User: The target is the probable GTP-binding protein EngB from an Oscillospiraceae bacterium.

Target sequence: MNLKKASFEFAVGIPSGFPLCTVPEIVFSGRSNVGKSSMINSLLNRKSLAHTSSAPGKTATVNFYNIGFCRFVDLPGYGYAKVPPAEKQRWAELVEGYFAAERDVRLVIQIFDMRRPPTQDDMQMIYFLKDSGIPLIAAAAKSDKLNSSKRSEQISRLDEIFRKINAEYIPFSSFSGEGAEQIRRRIIASCRR

Starting minibinder: SIRKESQRIIFQLFLGPEKAEKKLEEFESAIDKISDPDAKETYREAFEKLKKKVRKQIERLKQ

The predicted pose of the binder on its target:
């Protein structure tokens, strides 16, 4: 996979603005500030191609990146406590609009912070994806932030959580590189079908 | 389509269970207004499946 030619294409703030889907799409989902942009940059071996798609006081967007054989679709982050109700409604309409469109979604990478269990919002997104038949893997991000004792404890907890919901997770760190190659292989495999 | 409407209603759970339940009621009312009996029955079957999914998700979120 030659990722050095990846480029930002556009940011979309309303569902009517989504581009025509012409290639497989790989979707990134997660809470605000979970490290979603850092993961995208790490997977592409880039320093600053992807930027935060949502922040306090900023209009949320869906960001599209041209990878060549596929697009990366970076959904706006959710769960920021200070978001006005109208912006939360707009977030829901934008993300729902993306999944309601006729798009060739091959894989959703659902990102959560490995230092904590998935949040209620994370679980709600996972349940939505599973009930919709959309392939997903969870990425337990910031795996480098746990010492060995806390890492072992958290892995035991996550194994049980993900076993119960019949979903897969991969520890990931944009700092150490843990999990990056495994996720790249899953992305490539999902696009071949 | 039924699939698109189902996704819309499930996504309302991000805004709270009350909004999702209100959308379910609106969907049911729209189905009651369908004049073609075969289409109406198809939508009623889809609605009952959607209702179960929404209730299940609401229960999960209470945990």
């Amino acid at each position: 996979m030659n990722l050095k030619k990846a480029s930002f294409e556009f940011a979309v703030g309303i569902p009517s603005g989504f581009p025509l889907c012409t290639v497989p799409e790989i979707v990134f989902s997660g809470r605000s500030n979970v490290g979603k942009s850092s993961m995208i940059n790490s997977l592409l071996n880039r320093k600053s191609l992807a930027h935060t798609s949502s922040a306090p006081g900023k209009t949320a967007t869906v960001n599209f990146y041209n990878i060549g054989f596929c697009r990366f679709v970076d959904l706006p982050g959710y769960g920021y406590a200070k978001v006005p109700p109208a912006e939360k409604q707009r977030w829901a309409e934008l993300v729902e609009g993306y999944f309601a469109a006729e798009r060739d979604v091959r894989l959703v990478i659902q990102i959560f912070d490995m230092r904590r269990p998935p949040t209620q919002d994370d679980m709600q997104m996972i349940y939505f994806l599973k009930d919709s038949g959309i392939p997903l893997i969870a990425a337990a991000a910031k795996s480098d932030k746990l010492n060995s004792s806390k890492r072992s404890e958290q892995i035991s907890r996550l194994d049980e959580i993900f076993r119960k919901i019949n979903a897969e997770y991969i520890p990931f760190s944009s700092f150490s590189g843990e999990g990056a190659e495994q996720i790249r292989r899953r992305i490539i495999a999902s696009c071949r079908r | 389509s039924i699939r698109k409407e189902s996704q819309r209603i499930i996504f309302q759970l991000f805004l709270g269970p009350e909004k999702a339940e209100k959308k379910l009621e609106e969907f049911e009312s729209a189905i009651d207004k369908i004049s073609d009996p075969d289409a109406k029955e198809t939508y009623r079957e889809a609605f009952e499946k959607l209702k179960k999914k929404v209730r299940k998700q609401i229960e999960r979120l209470k945990q």

All structures and binding outcomes here are computed, reflecting the quality of a predicted interface, and none has been tested experimentally.

What happens with I10→K/L15→A in the binder's first helix? I10 grazes target Q124 and F128, while L15 rests against target K88, Q89 and A92.

Expert: Predicted affinity decreases, and the model cannot place the binder reliably. Lysine brings charge near an aromatic ring and alanine removes most of a side chain, so either could cost nonpolar contact. The start remains the working design.

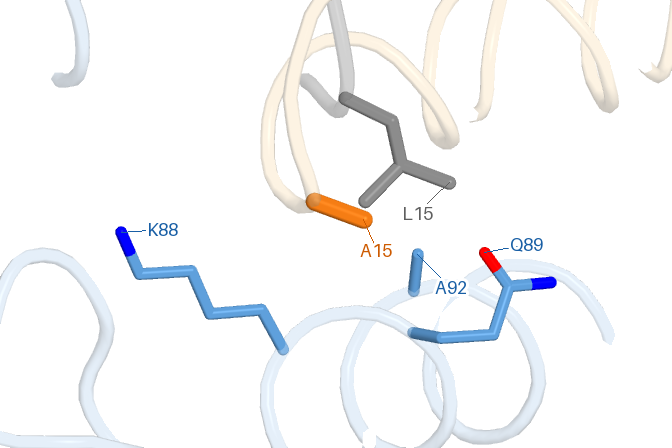
Binder change L15→A beside target K88, Q89 and A92, with the old side chain gray, the new one orange and target residues blue. These views use one predicted model apiece and draw its polar contacts as dashes; the text follows the consensus of the predictions, so the two can differ.

User: What about Q7→I/D32→E/R60→L? Q7 brushes target E96, F99, A100, F128 and S132. D32, in helix 2, has no lasting target contact, and R60, in helix 3, leans on target Y127.

Expert: Predicted affinity increases, making this the working design. I7 nestles against target F99, A100 and F128. L60 keeps the Y127 contact, binder L61 joins it, and E32 stays clear. Nonpolar side chains plausibly suit both aromatic patches, though their contributions are not separated.

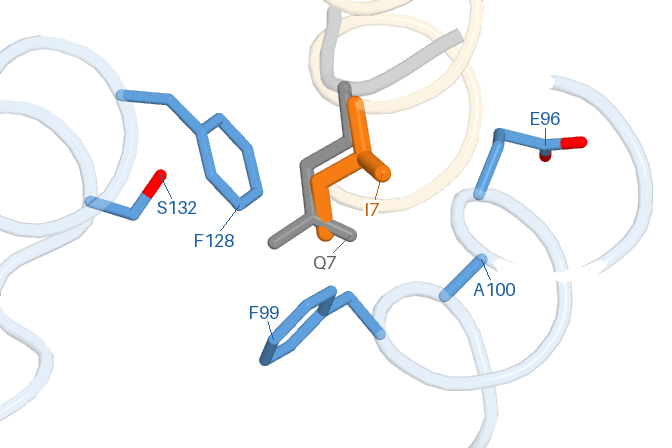
Q7→I with target E96, F99, A100, F128 and S132.

User: And I10→L/E21→F? I10 now lies against target F128, while E21, in helix 2, is off the interface.

Expert: This mutant is more likely to bind, by the model, and both changes are kept. L10 reaches target D131 as well as F128, while F21 makes no steady contact. Binder Q12 gains a hydrogen bond to target E96, and binder K53 one to the D131 backbone, although binder R8 loses a salt bridge to E96. Leucine's shape may seat the helix better.

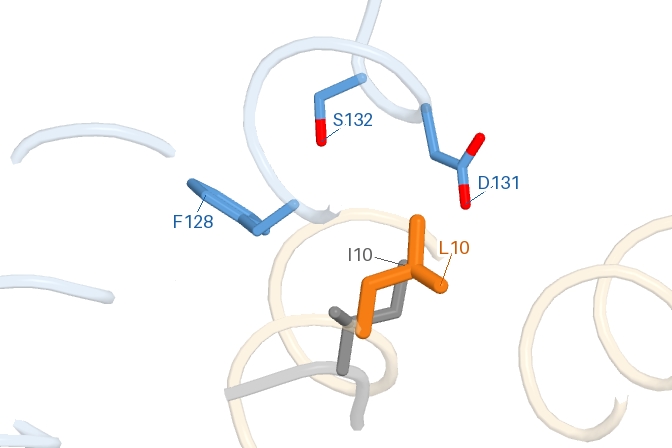
I10→L with target F128, D131 and S132.

User: How does R3→H/F14→L/L15→Q/L61→V fare? R3 skims target F99, A100 and A101. F14 contacts target W91, Q124 and M125, with a backbone hydrogen bond to K88. L15 meets target K88, Q89 and A92, and L61 meets Q124 and Y127.

Expert: It is a predicted loss, so the working design stands. L14 loses target W91 and K88, Q15 keeps only A92, V61 loses Y127, and H3 just grazes S132. Binder L13 also loses its backbone hydrogen bond to target Q124. Thinner packing probably outweighs binder R8 regaining its salt bridge.

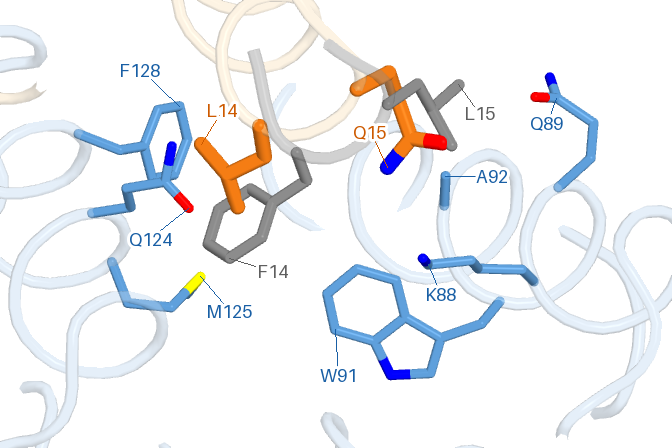
F14→L/L15→Q with target K88, Q89, W91, A92, Q124, M125 and F128.

User: What does I7→T/F11→K do? I7 sits against target F99, A100 and F128, and F11 among W91, A92, V95, E96, M125 and F128.

Expert: Predicted affinity falls sharply, no dependable pose emerges, and the mutant is dropped. Both changes put polar groups on a largely hydrophobic surface, and burying lysine's charge is probably especially costly.

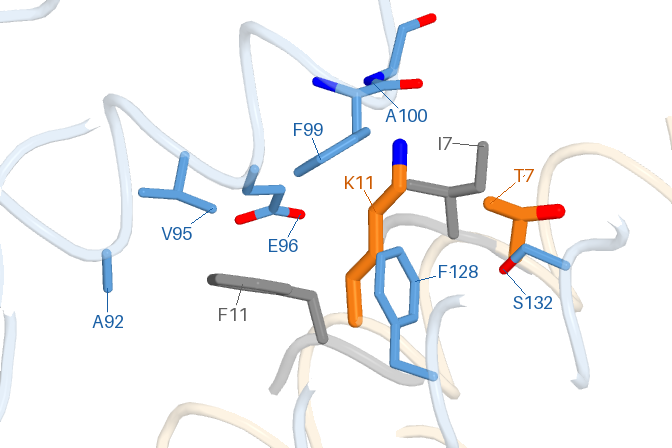
I7→T/F11→K with target A92, V95, E96, F99, A100 and F128.

User: Consider I7→F/L10→I/Q12→H/K53→R. I7 contacts target F99, A100 and F128, and L10 contacts F128 and D131. Q12 hydrogen-bonds to target E96, while K53 touches D131 and bonds to its backbone.

Expert: Predicted affinity is much lower, and none is kept. F7 adds target S132 and R53 forms a salt bridge with D131. However, I10 loses D131, H12 trades the E96 bond for a faint touch on Q89, and binder Q57 loses its hydrogen bond to D131. The lost hydrogen bonds may matter, or the larger ring may shift the helix.

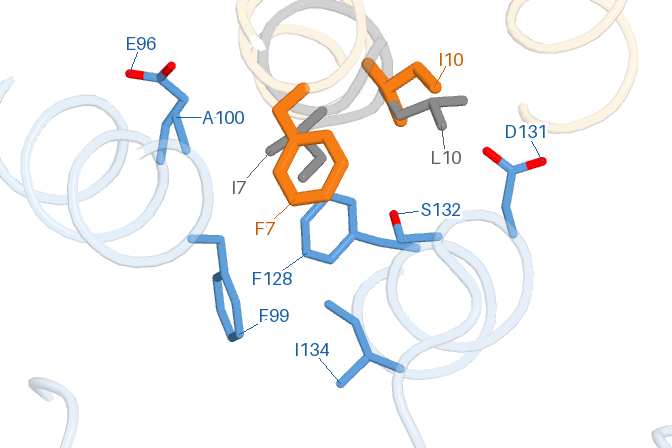
I7→F/L10→I with target F99, A100, F128, D131 and S132.

User: What about E5→Y/L15→K/E28→K/D38→K? L15 rests on target K88, Q89 and A92. The others, one in each helix, have no regular target contact.

Expert: The result is a predicted gain, and it becomes the working design. K15 forms a salt bridge with target E96, as does binder R8, which also touches A100. Binder F14 gains target F128 but loses its K88 bond, and binder F11 loses M125. Charge pairing at E96 may be responsible, although the other three changes, still off the interface, could contribute.

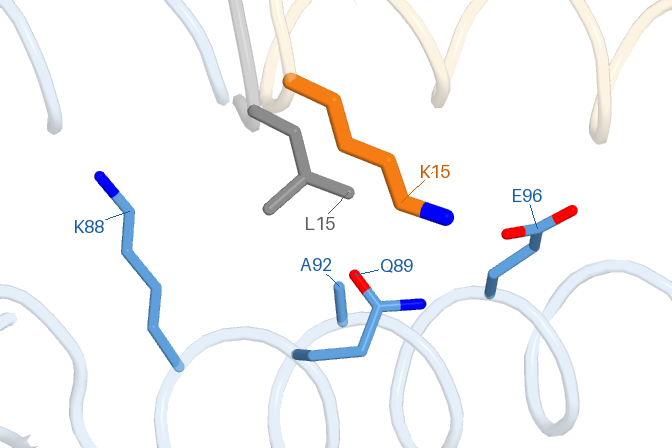
L15→K with target K88, Q89, A92 and E96.

User: And L10→F/F11→M? L10 touches target F128 and D131, while F11 covers W91, A92, V95, E96 and F128.

Expert: By the model, this mutant is far less likely to bind, and its placement is unreliable, so it is set aside. Both replacements are hydrophobic, which suggests shape matters: methionine lacks a broad, flat ring, and phenylalanine may crowd position 10.

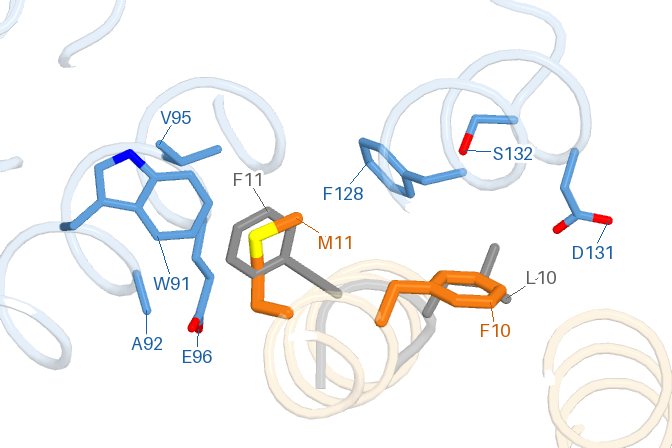
L10→F/F11→M with target W91, V95, E96, F128 and D131.

User: How about R8→K/F11→L/F14→L? R8 pairs with target E96 and touches A100. F11 covers target W91, A92, V95, E96 and F128, and F14 contacts W91, Q124, M125 and F128.

Expert: That is a large predicted loss, with no trustworthy pose, and the working design stays. Two leucines probably cannot fill the space the rings occupy around target W91 and F128. Lysine keeps the charge but may pair differently.

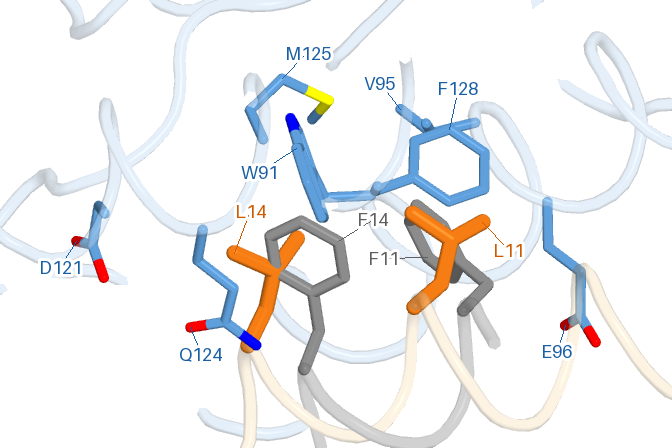
F11→L/F14→L with target W91, V95, Q124, M125 and F128.

User: What happens with A39→E/K62→A? Both sit in helix 3 without steady target contact.

Expert: Predicted affinity is higher, and both are carried forward. Neither new residue engages the target, so the contacts do not explain the gain.

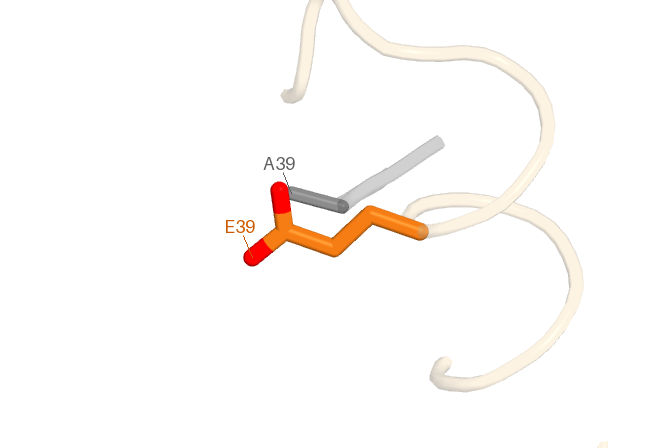
A39→E, with no target residue close enough to draw.

User: What about I7→R/L10→K? I7 lies on target F99, A100 and F128, and L10 on F128 and D131.

Expert: Predicted affinity decreases steeply, the model finds no convincing pose, and the pair is discarded. Although target D131 offers a negative charge nearby, losing nonpolar cover over F99 and F128 likely costs more than any pairing returns.

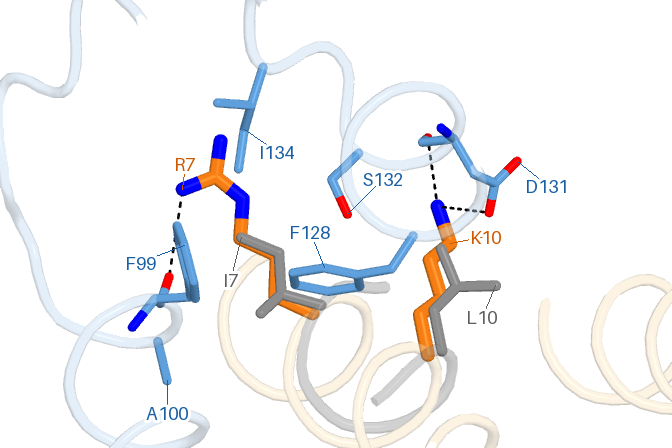
I7→R/L10→K with target F99, A100, F128 and D131.

User: And S6→V alone? S6, in helix 1, has no consistent target contact.

Expert: Predicted affinity increases, so V6 joins the working design. It lightly touches target D131 and S132. The gain belongs to this one change, perhaps because valine adds a little packing at the interface rim.

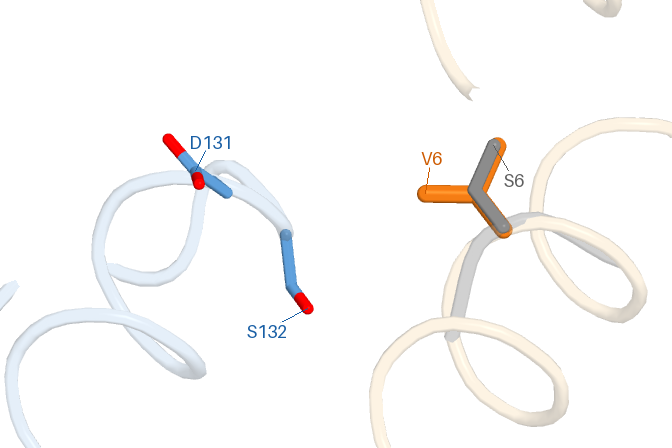
S6→V with target D131 and S132.

User: How does I7→F/Q12→H/K15→L/K53→R fare? I7 contacts target F99, A100 and F128. Q12 hydrogen-bonds to target E96, K15 forms a salt bridge with it, and K53 touches D131 and bonds to its backbone.

Expert: It is much less likely to bind, by the model, with no reliable placement, and is not kept. The changes replace two partners of target E96, which may hurt. F7, H12 and R53 also appeared together in an earlier large predicted loss, so suspicion falls on that trio without singling one out.

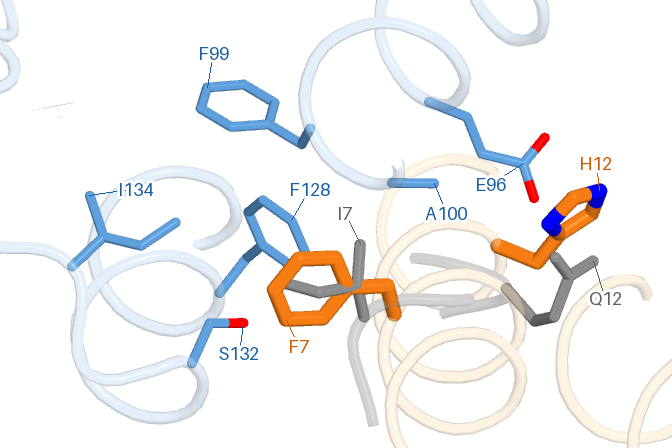
I7→F/Q12→H with target E96, F99, A100, F128 and S132.

User: What does K49→E/L50→T/K56→R do? All three are in helix 3 and have no lasting target contact.

Expert: It gives a predicted gain and becomes the working design. The new residues remain off the interface, and binder L10 loses a contact with target S132, so the contacts offer no explanation.

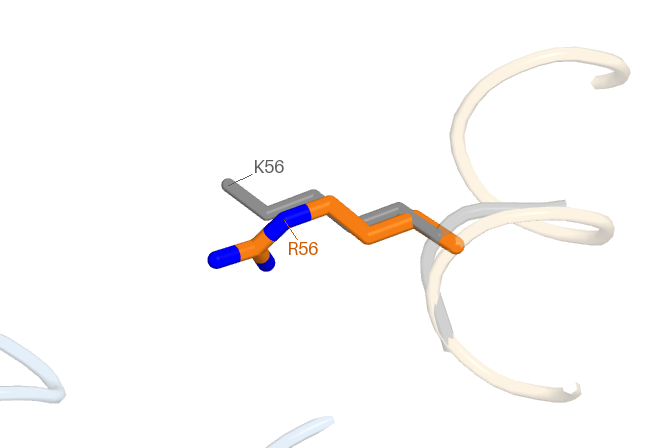
K56→R, with no target residue near enough to show.

User: What about L10→I/F11→Y/L13→M/F14→S? L10 touches target F128 and D131, and L13 has a backbone hydrogen bond to Q124. F11 covers target W91, A92, V95, E96 and F128, and F14 meets W91, Q124, M125 and F128.

Expert: Predicted affinity is far lower, no credible pose appears, and the working design is unchanged. Serine removes a whole ring, while tyrosine may push a hydroxyl into nonpolar surroundings. Either could disrupt packing, as could the other two changes.

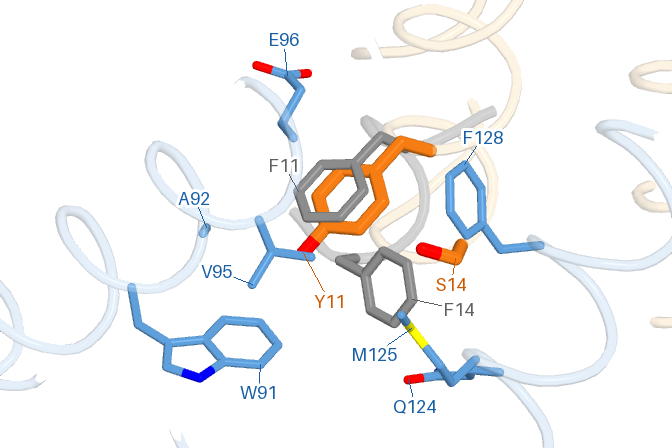
F11→Y/F14→S with target W91, A92, V95, Q124, M125 and F128.

User: Which design is best overall, and what does this target want?

Expert: The best is the working design after K49→E/L50→T/K56→R, with a confidently modelled interface and much higher predicted affinity than the start.

Final sequence: SIRKYVIRILFQLFKGPEKAFKKLEEFKSAIEKISDPKEKETYREAFEETKKKVRRQIELLAQ

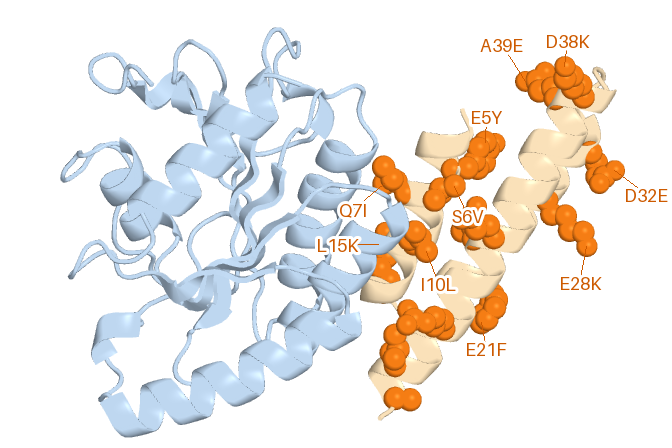
The final complex, with the target pale blue, the binder pale orange and side chains that differ from the start as orange spheres.

The predictions favor a hydrophobic face on binder helix 1: I7 against target F99, A100 and F128, L10 beside F128, and phenylalanines at 11 and 14 spanning W91 and F128. Binder V6 adds a light touch at the rim, while L60 and L61 on helix 3 cover target Y127.

Around that core, they favor polar partners: binder R8, Q12 and K15 for target E96, and binder K53 and Q57 for target D131. Binder R3 also hydrogen-bonds to the target backbone at F99 and A101.

They argue against charge at binder positions 7, 10 and 11, extra bulk at 7 or 10, and replacing either central phenylalanine. These cautions come from combined changes, so they are firmer as a pattern than for any single residue.